User: The target is the Mu transposase C-terminal domain-containing protein from Serratia: MKANEILMRKVMKGKLHVYGSVYFSKELENVSGKVVLVSFDTSAPDNLTVQLTDGSYVCTANRVEMINRSPYRPSKGSALNR

The starting antibody Fv, numbered sequentially along its heavy (H:) and light (L:) chains, is: VH: QVQLLESGAVLARPGTSVKISCKASGFTLSSSALHWVKQRPGQGLEWIGGNYPSSGLKMYDPKFQGRVTITADTSTSTVFMELSSLRSEDTAVYYCARIKDLYFAYWGQGTLVTVSS VL: DIQMTQSPSSLSASVGDRVTITCKASQDIHNFLSWYQQKPEKAPKSLIYYADRLVDGVPSRFSGSGSGTDYTLTISSLQPEDFATYYCLQQSGSHWTFGGGTKVEIK

Predicted complex (target, then binder):
């Protein structure tokens, strides 16, 4: 994995919202409401590696909805989607 | 019982490298994460980086990027930190620490690295 | 990268005092902040995580609060064992940052 971006995100209703995109995998439903560590390659943001905060692997989540088409430089201080 | 046992103190010269270790027991390293934290004498804590074996993810503070390498040997339950091109500012105690939830729940005893001419 | 300004750098207090320590981040860190206590020649000990959640086994006189960029550790009634240095840690992104520390000394 050539991840160069890492974020903490709360899994909301079985999905992850990262920089205006929505990501899903079936396994995310099992950790809904938890904070997870998300890592990805910013040049290839179609998929996220998702781990629990203790380092255990959860899944690879795939982009299923793109809400924002701008470069993935979010507004300063953007909050996690819930 | 979770334990983190670090390797012994090191005396090193500027410009050389040091590799220190953190042996983990009481948990499975391959599904965990260990981080390293620096503390210069009389100074505050400084985060160096962390290693996540299950995904291959490595995190580094930019101040150490290019000089530090954090690796894990899951077969011996040991994490290593190698710091190259040593400077006097690298004289410090180096802690390994295990993340649980959103905090460092377990810490090694610290390894003193002394860099002197 | 996110800068953390911790204040005060030191304070003097008596047993029984209410002590307040603050950390300010250069940008929103979304409650991804933890607090640590360190005594001389010892590894740090965790107190608070996710801004306001108490670590199991930590006395209830310790509490955390805040959101956004501003976070506070409060010790409601200082005890003799609480004389130590305190650090915050932000964990919101790729690079984690400790505050500069607050040394709490006996008056």
């Amino acid at each position: 994995m050539k991840a160069n971006e890492i974020l903490m995100r709360k899994v909301m209703k079985g999905k992850l919202h990262v920089y205006g995109s929505v990501y899903f995998s079936k396994e995310l439903e099992n950790v809904s409401g938890k904070v997870v560590l998300v890592s990805f390659d910013t040049s290839a943001p179609d998929n996220l590696t998702v781990q629990l905060t203790d380092g255990s692997y959860v899944c690879t989540a795939n982009r299923v909805e793109m809400i924002n088409r701008s470069p993935y430089r979010p507004s300063k201080g953007s909050a996690l989607n819930r | 019982q979770v334990q983190l046992l670090e390797s012994g103190a090191v005396l090193a010269r500027p410009g050389t490298s040091v590799k220190i270790s953190c042996k983990a027991s009481g948990f499975t390293l391959s599904s965990s994460a260990l981080h390293w934290v620096k503390q210069r004498p009389g100074q505050g804590l400084e985060w160096i980086g962390g290693n996540y074996p299950s995904s291959g993810l490595k995190m580094y503070d930019p101040k150490f990027q290019g000089r530090v390498t954090i690796t894990a040997d899951t077969s011996t339950s040991t994490v290593f930190m190698e710091l190259s091109s040593l400077r006097s500012e690298d004289t410090a105690v180096y802690y390994c620490a295990r993340i649980k939830d959103l905090y460092f729940a377990y810490w090694g005893q610290g390894t003193l690295v002394t860099v002197s001419s | 990268d996110i800068q953390m300004t911790q204040s005060p750098s030191s304070l003097s207090a008596s047993v029984g005092d209410r002590v307040t320590i603050t950390c300010k981040a250069s940008q929103d860190i979304h409650n991804f902040l933890s607090w640590y206590q360190q005594k001389p020649e010892k590894a740090p000990k965790s107190l608070i995580y996710y801004a306001d959640r108490l670590v199991d086994g930590v006395p209830s006189r310790f509490s955390g609060s805040g959101s956004g960029t501003d976070y506070t550790l409060t010790i409601s009634s200082l005890q003799p064992e609480d004389f130590a240095t305190y650090y915050c840690l932000q964990q919101s992104g790729s690079h984690w940052t400790f505050g500069g520390g607050t040394k709490v000394e006996i008056k």

Model: Every structure and binding effect here comes from computation, not experiment.

User: One mutant has asparagine in place of H:Ser31, valine in place of H:Tyr52 and aspartate in place of H:Lys100. The serine contacts target Ser56, the tyrosine rests on Leu37, Gln51 and Gly55, and the lysine has no stable partner. Does this improve complementarity?

Model: No, predicted binding worsens greatly. No reliable pose emerges, so the cause is unclear, though valine may be too short to replace the ring.

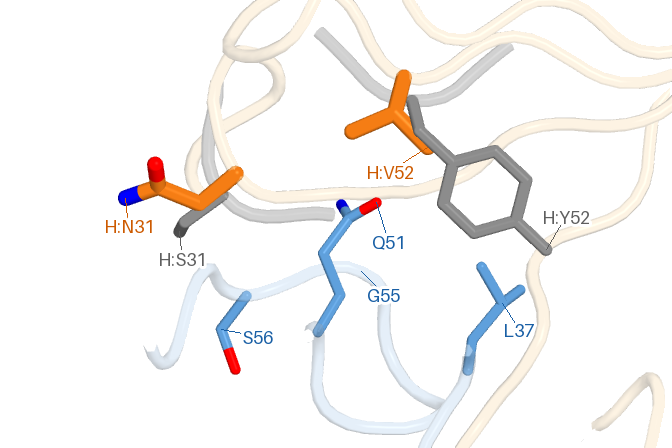
Valine at H:52 and asparagine at H:31 on the earlier pose near target Leu37 and Ser56, with old side chains gray, new ones orange and the target blue. Here and below, any dashes link polar atoms that lie close in one sampled model; the text goes by what most predictions agree on, which may be fewer bonds.

User: Suppose the starting design had histidine in place of H:Leu102, proline in place of L:Ser94 and phenylalanine in place of L:Trp96. The leucine touches target Met8, Val35 and Thr53, the serine hydrogen-bonds to Ile6, and the tryptophan touches Met8. Would it bind more poorly?

Model: Yes, far more poorly, by prediction, with no dependable pose. Proline lacks a backbone NH, and the other changes may disturb greasy packing around Met8.

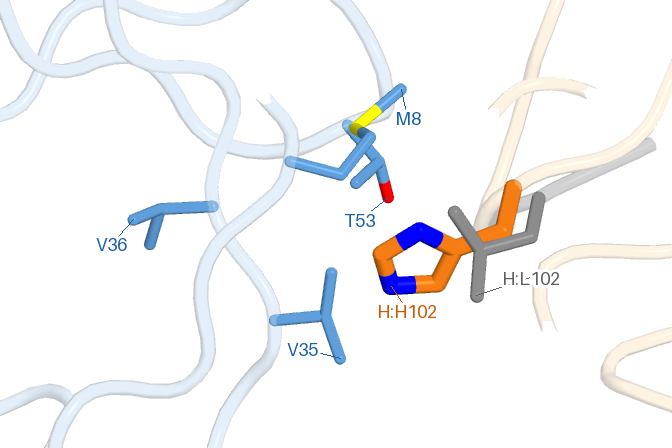
Histidine at H:102 on the earlier pose, near target Met8 and Val35.

User: Take arginine in place of H:Ser32, lysine in place of H:Tyr52 and arginine in place of L:Gly93. Beyond the tyrosine's packing, the serine grazes target Asp54 and Gly55, and the glycine grazes Ile6. Does this help or hurt?

Model: It hurts badly in the prediction, leaving the pose uncertain. Long, charged side chains may be hard to fit near hydrophobic Leu37 and Ile6.

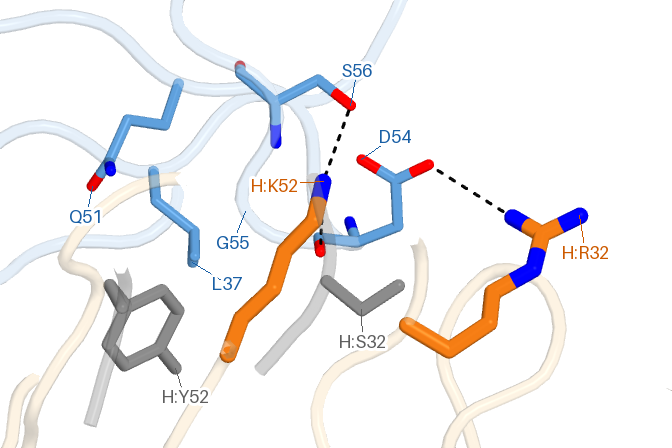
Lysine at H:52 and arginine at H:32, near target Leu37 and Asp54.

User: L:Phe32 lies against target Met8 and Val35, and L:Gln91 skims Met8. Do isoleucine in place of L:Phe32 and asparagine in place of L:Gln91 weaken binding?

Model: No, predicted binding is stronger, making this the running best. Isoleucine keeps Met8, and asparagine still skims it. The pose shifts: L:His30 hydrogen-bonds and packs with target Arg9, and H:Tyr52 reaches Asp54, while H:Ser31 and H:Ala33 lose their backbone bonds. Smaller side chains may let the light chain settle closer.

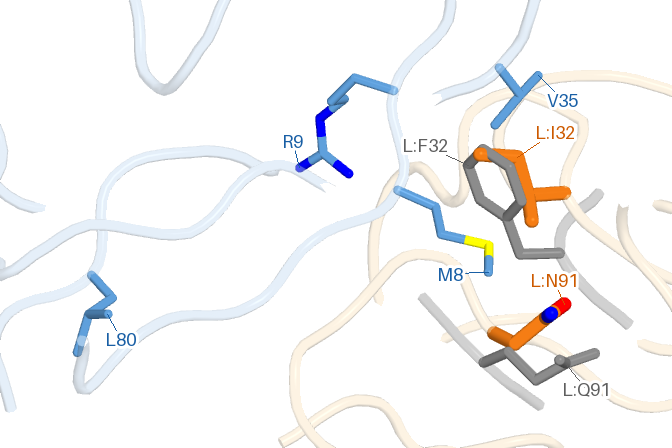
Isoleucine at L:32 and asparagine at L:91, near target Met8, Arg9 and Val35.

User: Now add arginine in place of H:Ser54, glutamate in place of H:Asp101 and threonine in place of H:Leu102. The serine bonds to target Gly55's backbone, the aspartate's backbone bonds to Thr53, and the leucine touches Val35. Does complementarity improve?

Model: Yes, modelled binding improves, and this becomes the running best. Arginine lies against Ser56, glutamate keeps the backbone bond, and threonine touches both Met8 and Val35, though H:Tyr52 leaves Asp54. The new packing may help, but no single change can be credited.

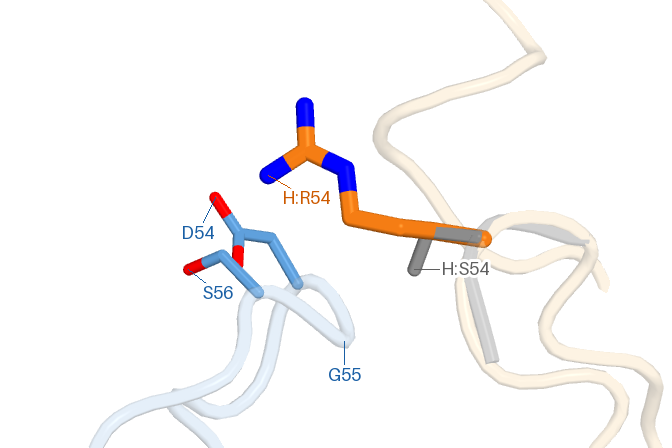
Arginine at H:54 beside target Asp54, Gly55 and Ser56.

User: Suppose we had proline in place of H:Ser55, phenylalanine in place of H:Leu57 and glutamate in place of L:Tyr50. The old residues respectively bond to target Gln51, touch Ile6, and cover Lys10 and Val35. Would binding be poorer?

Model: No, it is predicted to be about as good, so the running best stands. Proline meets Ser39, phenylalanine touches Glu5 and Ile6, and glutamate keeps only Val35. New hydrogen bonds to Asp54 and Gln51 may offset lost packing, including H:Tyr52's on Leu37.

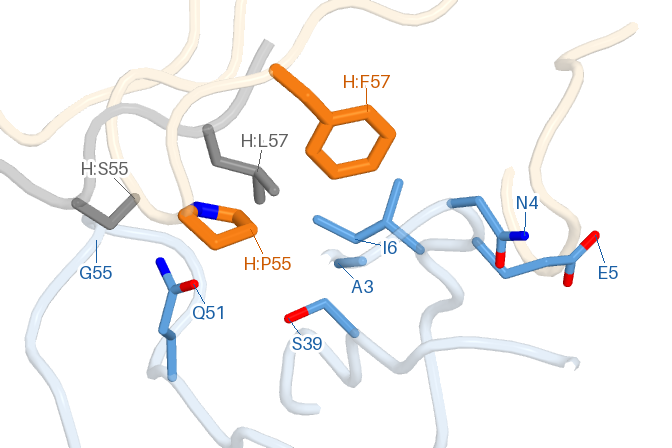
Phenylalanine at H:57 and proline at H:55, near target Glu5, Ile6 and Ser39.

User: Consider glycine in place of H:Tyr52, aspartate in place of L:Ser94 and methionine in place of L:Trp96. The tyrosine touches target Leu37, the serine bonds to Glu5 and Ile6, and the tryptophan touches Met8. Help or hurt?

Model: Predicted binding suffers greatly. In a different pose, glycine and methionine make no lasting contact, and aspartate bonds to the backbone of Tyr19 and Gly20. Losing both rings probably removes anchors, and Glu5 may repel aspartate.

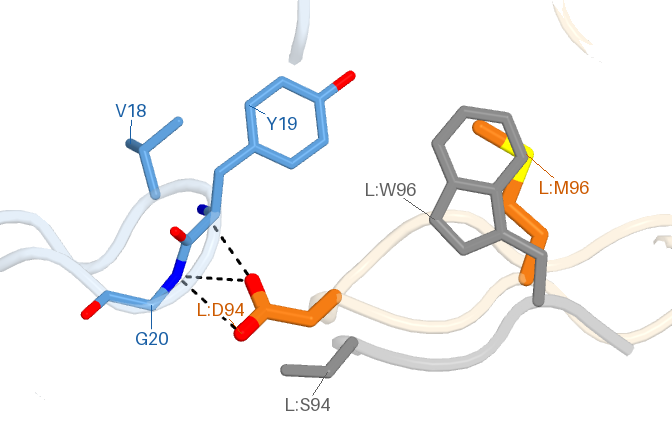
Aspartate at L:94 and methionine at L:96, with target Tyr19 and Gly20 and the old binder laid onto the new pose.

User: L:Tyr50 covers target Lys10 and Val35, L:Arg53 sits near the like-charged Lys10, and L:Ser92's backbone bonds to Met8 and Arg9. Do alanine in place of L:Tyr50, phenylalanine in place of L:Arg53 and aspartate in place of L:Ser92 weaken binding?

Model: Yes, it is computed to be much weaker, despite removing a likely repulsion. Without a trustworthy pose, contacts cannot explain why.

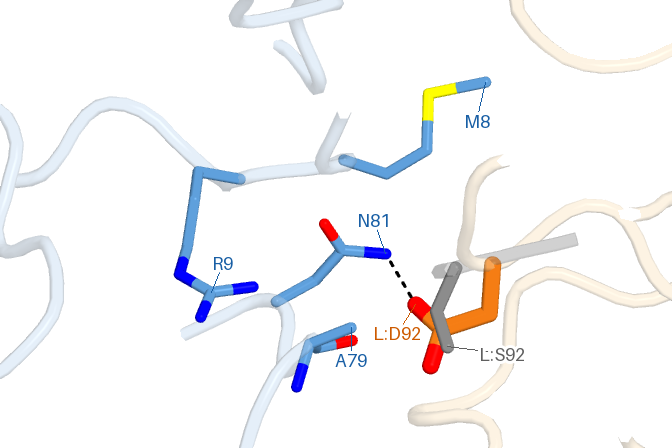
Aspartate at L:92 near target Met8 and Arg9.

User: Do methionine in place of H:Tyr52, leucine in place of H:Lys58 and isoleucine in place of L:Trp96 improve complementarity? The rings touch target Leu37 and Met8 respectively, and the lysine brushes Ile6.

Model: No, predicted binding worsens sharply, with no convincing pose. The replacements are all hydrophobic, so ring size and shape may matter beyond greasiness.

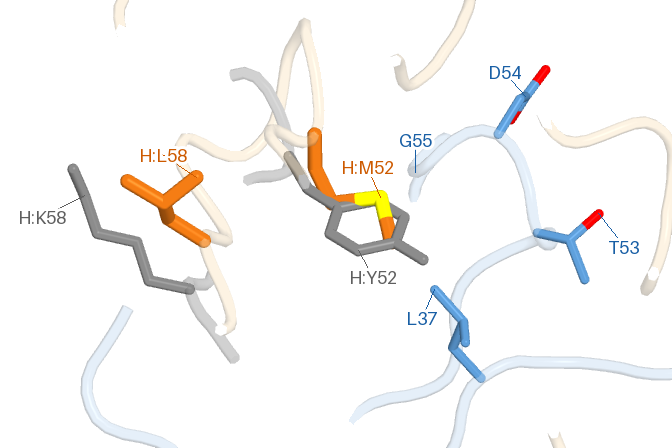
Methionine at H:52 and leucine at H:58, with target Leu37 and Gly55.

User: Suppose there were aspartate in place of H:Ser32, glycine in place of H:Arg54 and histidine in place of L:Tyr50. These positions respectively graze target Asp54, touch Ser56, and cover Lys10 and Val35. Would binding be poorer?

Model: No, about as good by prediction, and the running best stays. Aspartate still grazes Asp54, glycine loses contact, and histidine only skims its neighbours. H:Tyr52 gains Asp54 and Gly55, perhaps compensating.

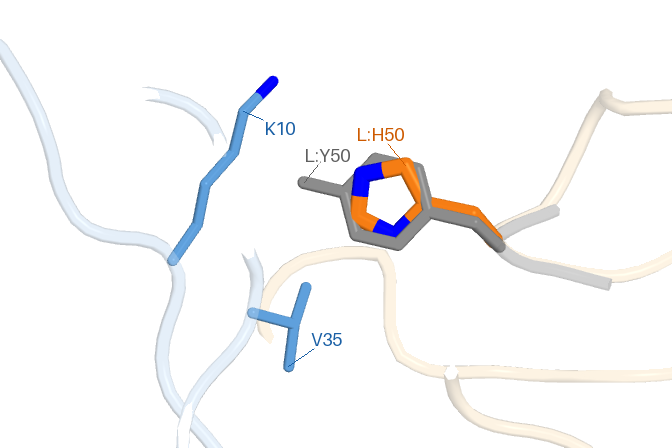
Histidine at L:50 beside target Lys10 and Val35.

User: H:Thr102 touches target Met8 and Val35, while L:Gln27 has no regular partner. Do valine in place of H:Thr102 and leucine in place of L:Gln27 help or hurt?

Model: Neither, in the model, so they are not kept. Valine holds only Val35, and leucine stays unengaged. Valine resembles threonine in shape, suggesting the hydroxyl is dispensable.

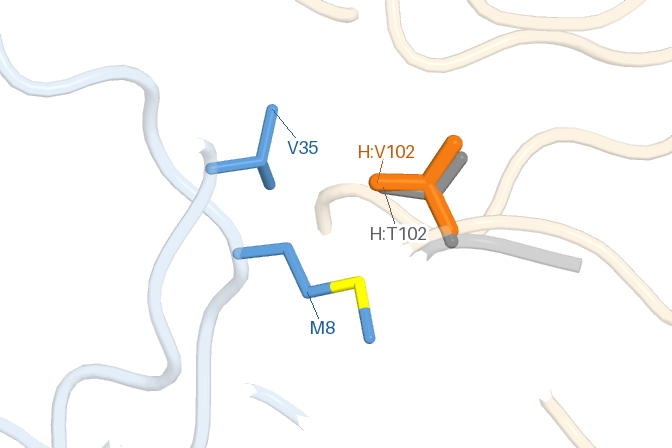
Valine at H:102 beside target Met8 and Val35.

User: Do tyrosine in place of H:Arg54, tyrosine in place of H:Ser55 and glutamine in place of L:Tyr50 weaken binding? The old residues meet target Ser56, Gln51, and Lys10 with Val35, respectively.

Model: No, predicted binding is about unchanged, as is the running best. In a shifted pose, H:Tyr54 touches Gln51 and Tyr57, H:Tyr55 touches Met1 and Thr49, and glutamine keeps Val35. These positions seem to trade contacts freely.

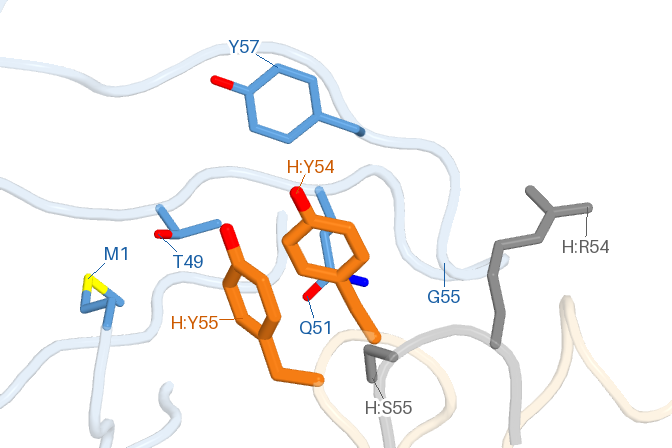
Tyrosines at H:54 and H:55 near target Met1, Thr49, Gln51 and Tyr57, with the old binder laid onto the new pose.

User: H:Arg54 touches target Ser56, and H:Glu101's backbone bonds to Thr53. Do tryptophan in place of H:Arg54 and histidine in place of H:Glu101 improve complementarity?

Model: No, computed binding stays about level, and neither is kept. Tryptophan covers Leu37, Gln51, Asp54 and Gly55 and bonds to Gln51, while histidine preserves the backbone bond. The pose shifts, however, and H:Ser55 loses its bond to Gln51 and L:Ser94 one to Ile6, perhaps cancelling the gain.

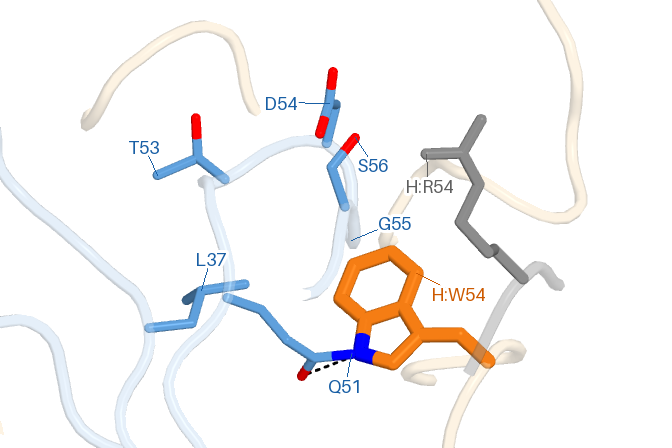
Tryptophan at H:54 among target Leu37, Gln51, Asp54 and Gly55.

User: Suppose we had methionine in place of L:Ile32, phenylalanine in place of L:Ser92 and lysine in place of L:Ser94. The isoleucine touches target Met8, L:Ser92 bonds to Met8 and Arg9, and L:Ser94 to Glu5 and Ile6. Would binding be poorer?

Model: No, it is predicted to be better, giving a new running best. Methionine spans Met8 and Val35, phenylalanine lies against Arg9 while keeping the backbone bond to it, and lysine forms a salt bridge with Glu5. H:Tyr52 also gains Ile6. Charge pairing and added packing plausibly outweigh the lost hydrogen bonds.

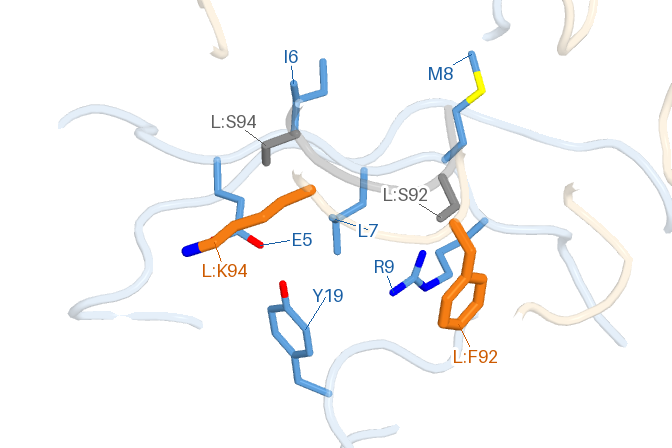
Lysine at L:94 and phenylalanine at L:92, near target Glu5 and Arg9.

User: H:Tyr52 now touches target Ile6 and Leu37. What about threonine in place of H:Tyr52, with serine in place of both L:Phe92 and L:Lys94, which meet Arg9 and Glu5? Help or hurt?

Model: It hurts predicted binding. The pose shifts, and threonine only brushes Gln51 and its neighbours. The serines regain backbone bonds to Met8 and Ile6, which apparently cannot make up for the missing rings and salt bridge.

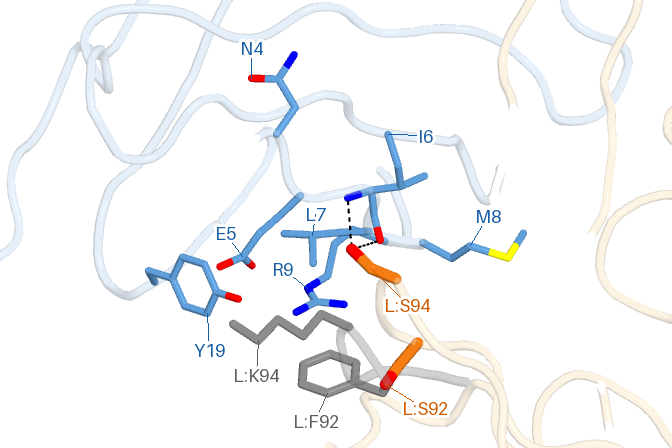
Serines at L:92 and L:94 along target Glu5 to Arg9.

User: Do glutamate in place of L:Tyr50, which covers target Lys10 and Val35, and phenylalanine in place of L:Trp96, which touches Met8, weaken binding?

Model: Yes, predicted binding is far weaker. Both replacements merely skim those partners, and H:Met59 loses Glu5. Glutamate at L:50 was tolerated earlier, in another combination, so losing tryptophan is the likelier cause.

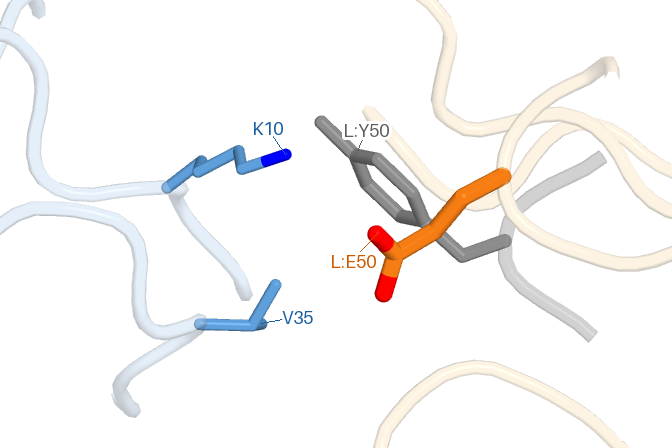
Glutamate at L:50 beside target Lys10 and Val35.

User: Which design is best overall?

Model: The one carrying H:Arg54, H:Glu101, H:Thr102, L:Met32, L:Asn91, L:Phe92 and L:Lys94, predicted to bind far better than the start: VH: QVQLLESGAVLARPGTSVKISCKASGFTLSSSALHWVKQRPGQGLEWIGGNYPRSGLKMYDPKFQGRVTITADTSTSTVFMELSSLRSEDTAVYYCARIKETYFAYWGQGTLVTVSS VL: DIQMTQSPSSLSASVGDRVTITCKASQDIHNMLSWYQQKPEKAPKSLIYYADRLVDGVPSRFSGSGSGTDYTLTISSLQPEDFATYYCLQNFGKHWTFGGGTKVEIK

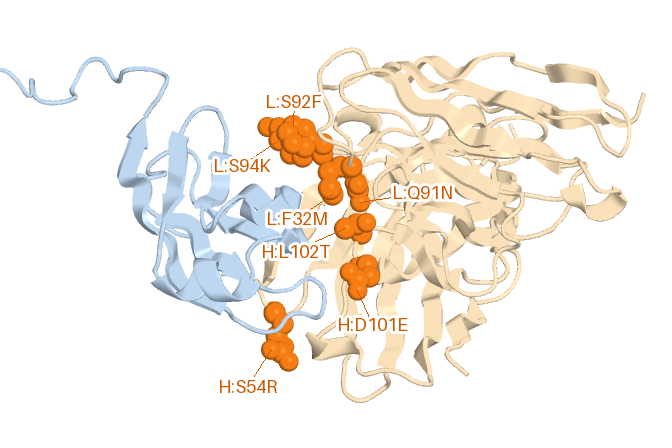
The final complex, with the target pale blue, the binder pale orange and changed side chains as orange spheres.

User: What does this target want from a binder?

Model: The predictions favor covering its hydrophobic strand residues: tyrosine at H:52 on Ile6 and Leu37, tryptophan at L:96 on Met8, and H:Leu57 and H:Met59 around Ile6. Around Val35, they favor methionine at L:32 and a small branched residue at H:102. They also favor, as part of one combination, lysine at L:94 opposite Glu5 and phenylalanine at L:92 against Arg9.

H:101 bonds to Thr53 through its backbone and accepts varied side chains, and H:54, H:55 and L:50 are often tolerant, though bulky residues at H:54 and H:55 bring no further predicted gain. Avoid replacing H:Tyr52 or L:Trp96: every mutant that does so fares worse, although always alongside other changes. Aspartate at L:92 or L:94 and proline at L:94 are suspect on similarly mixed evidence.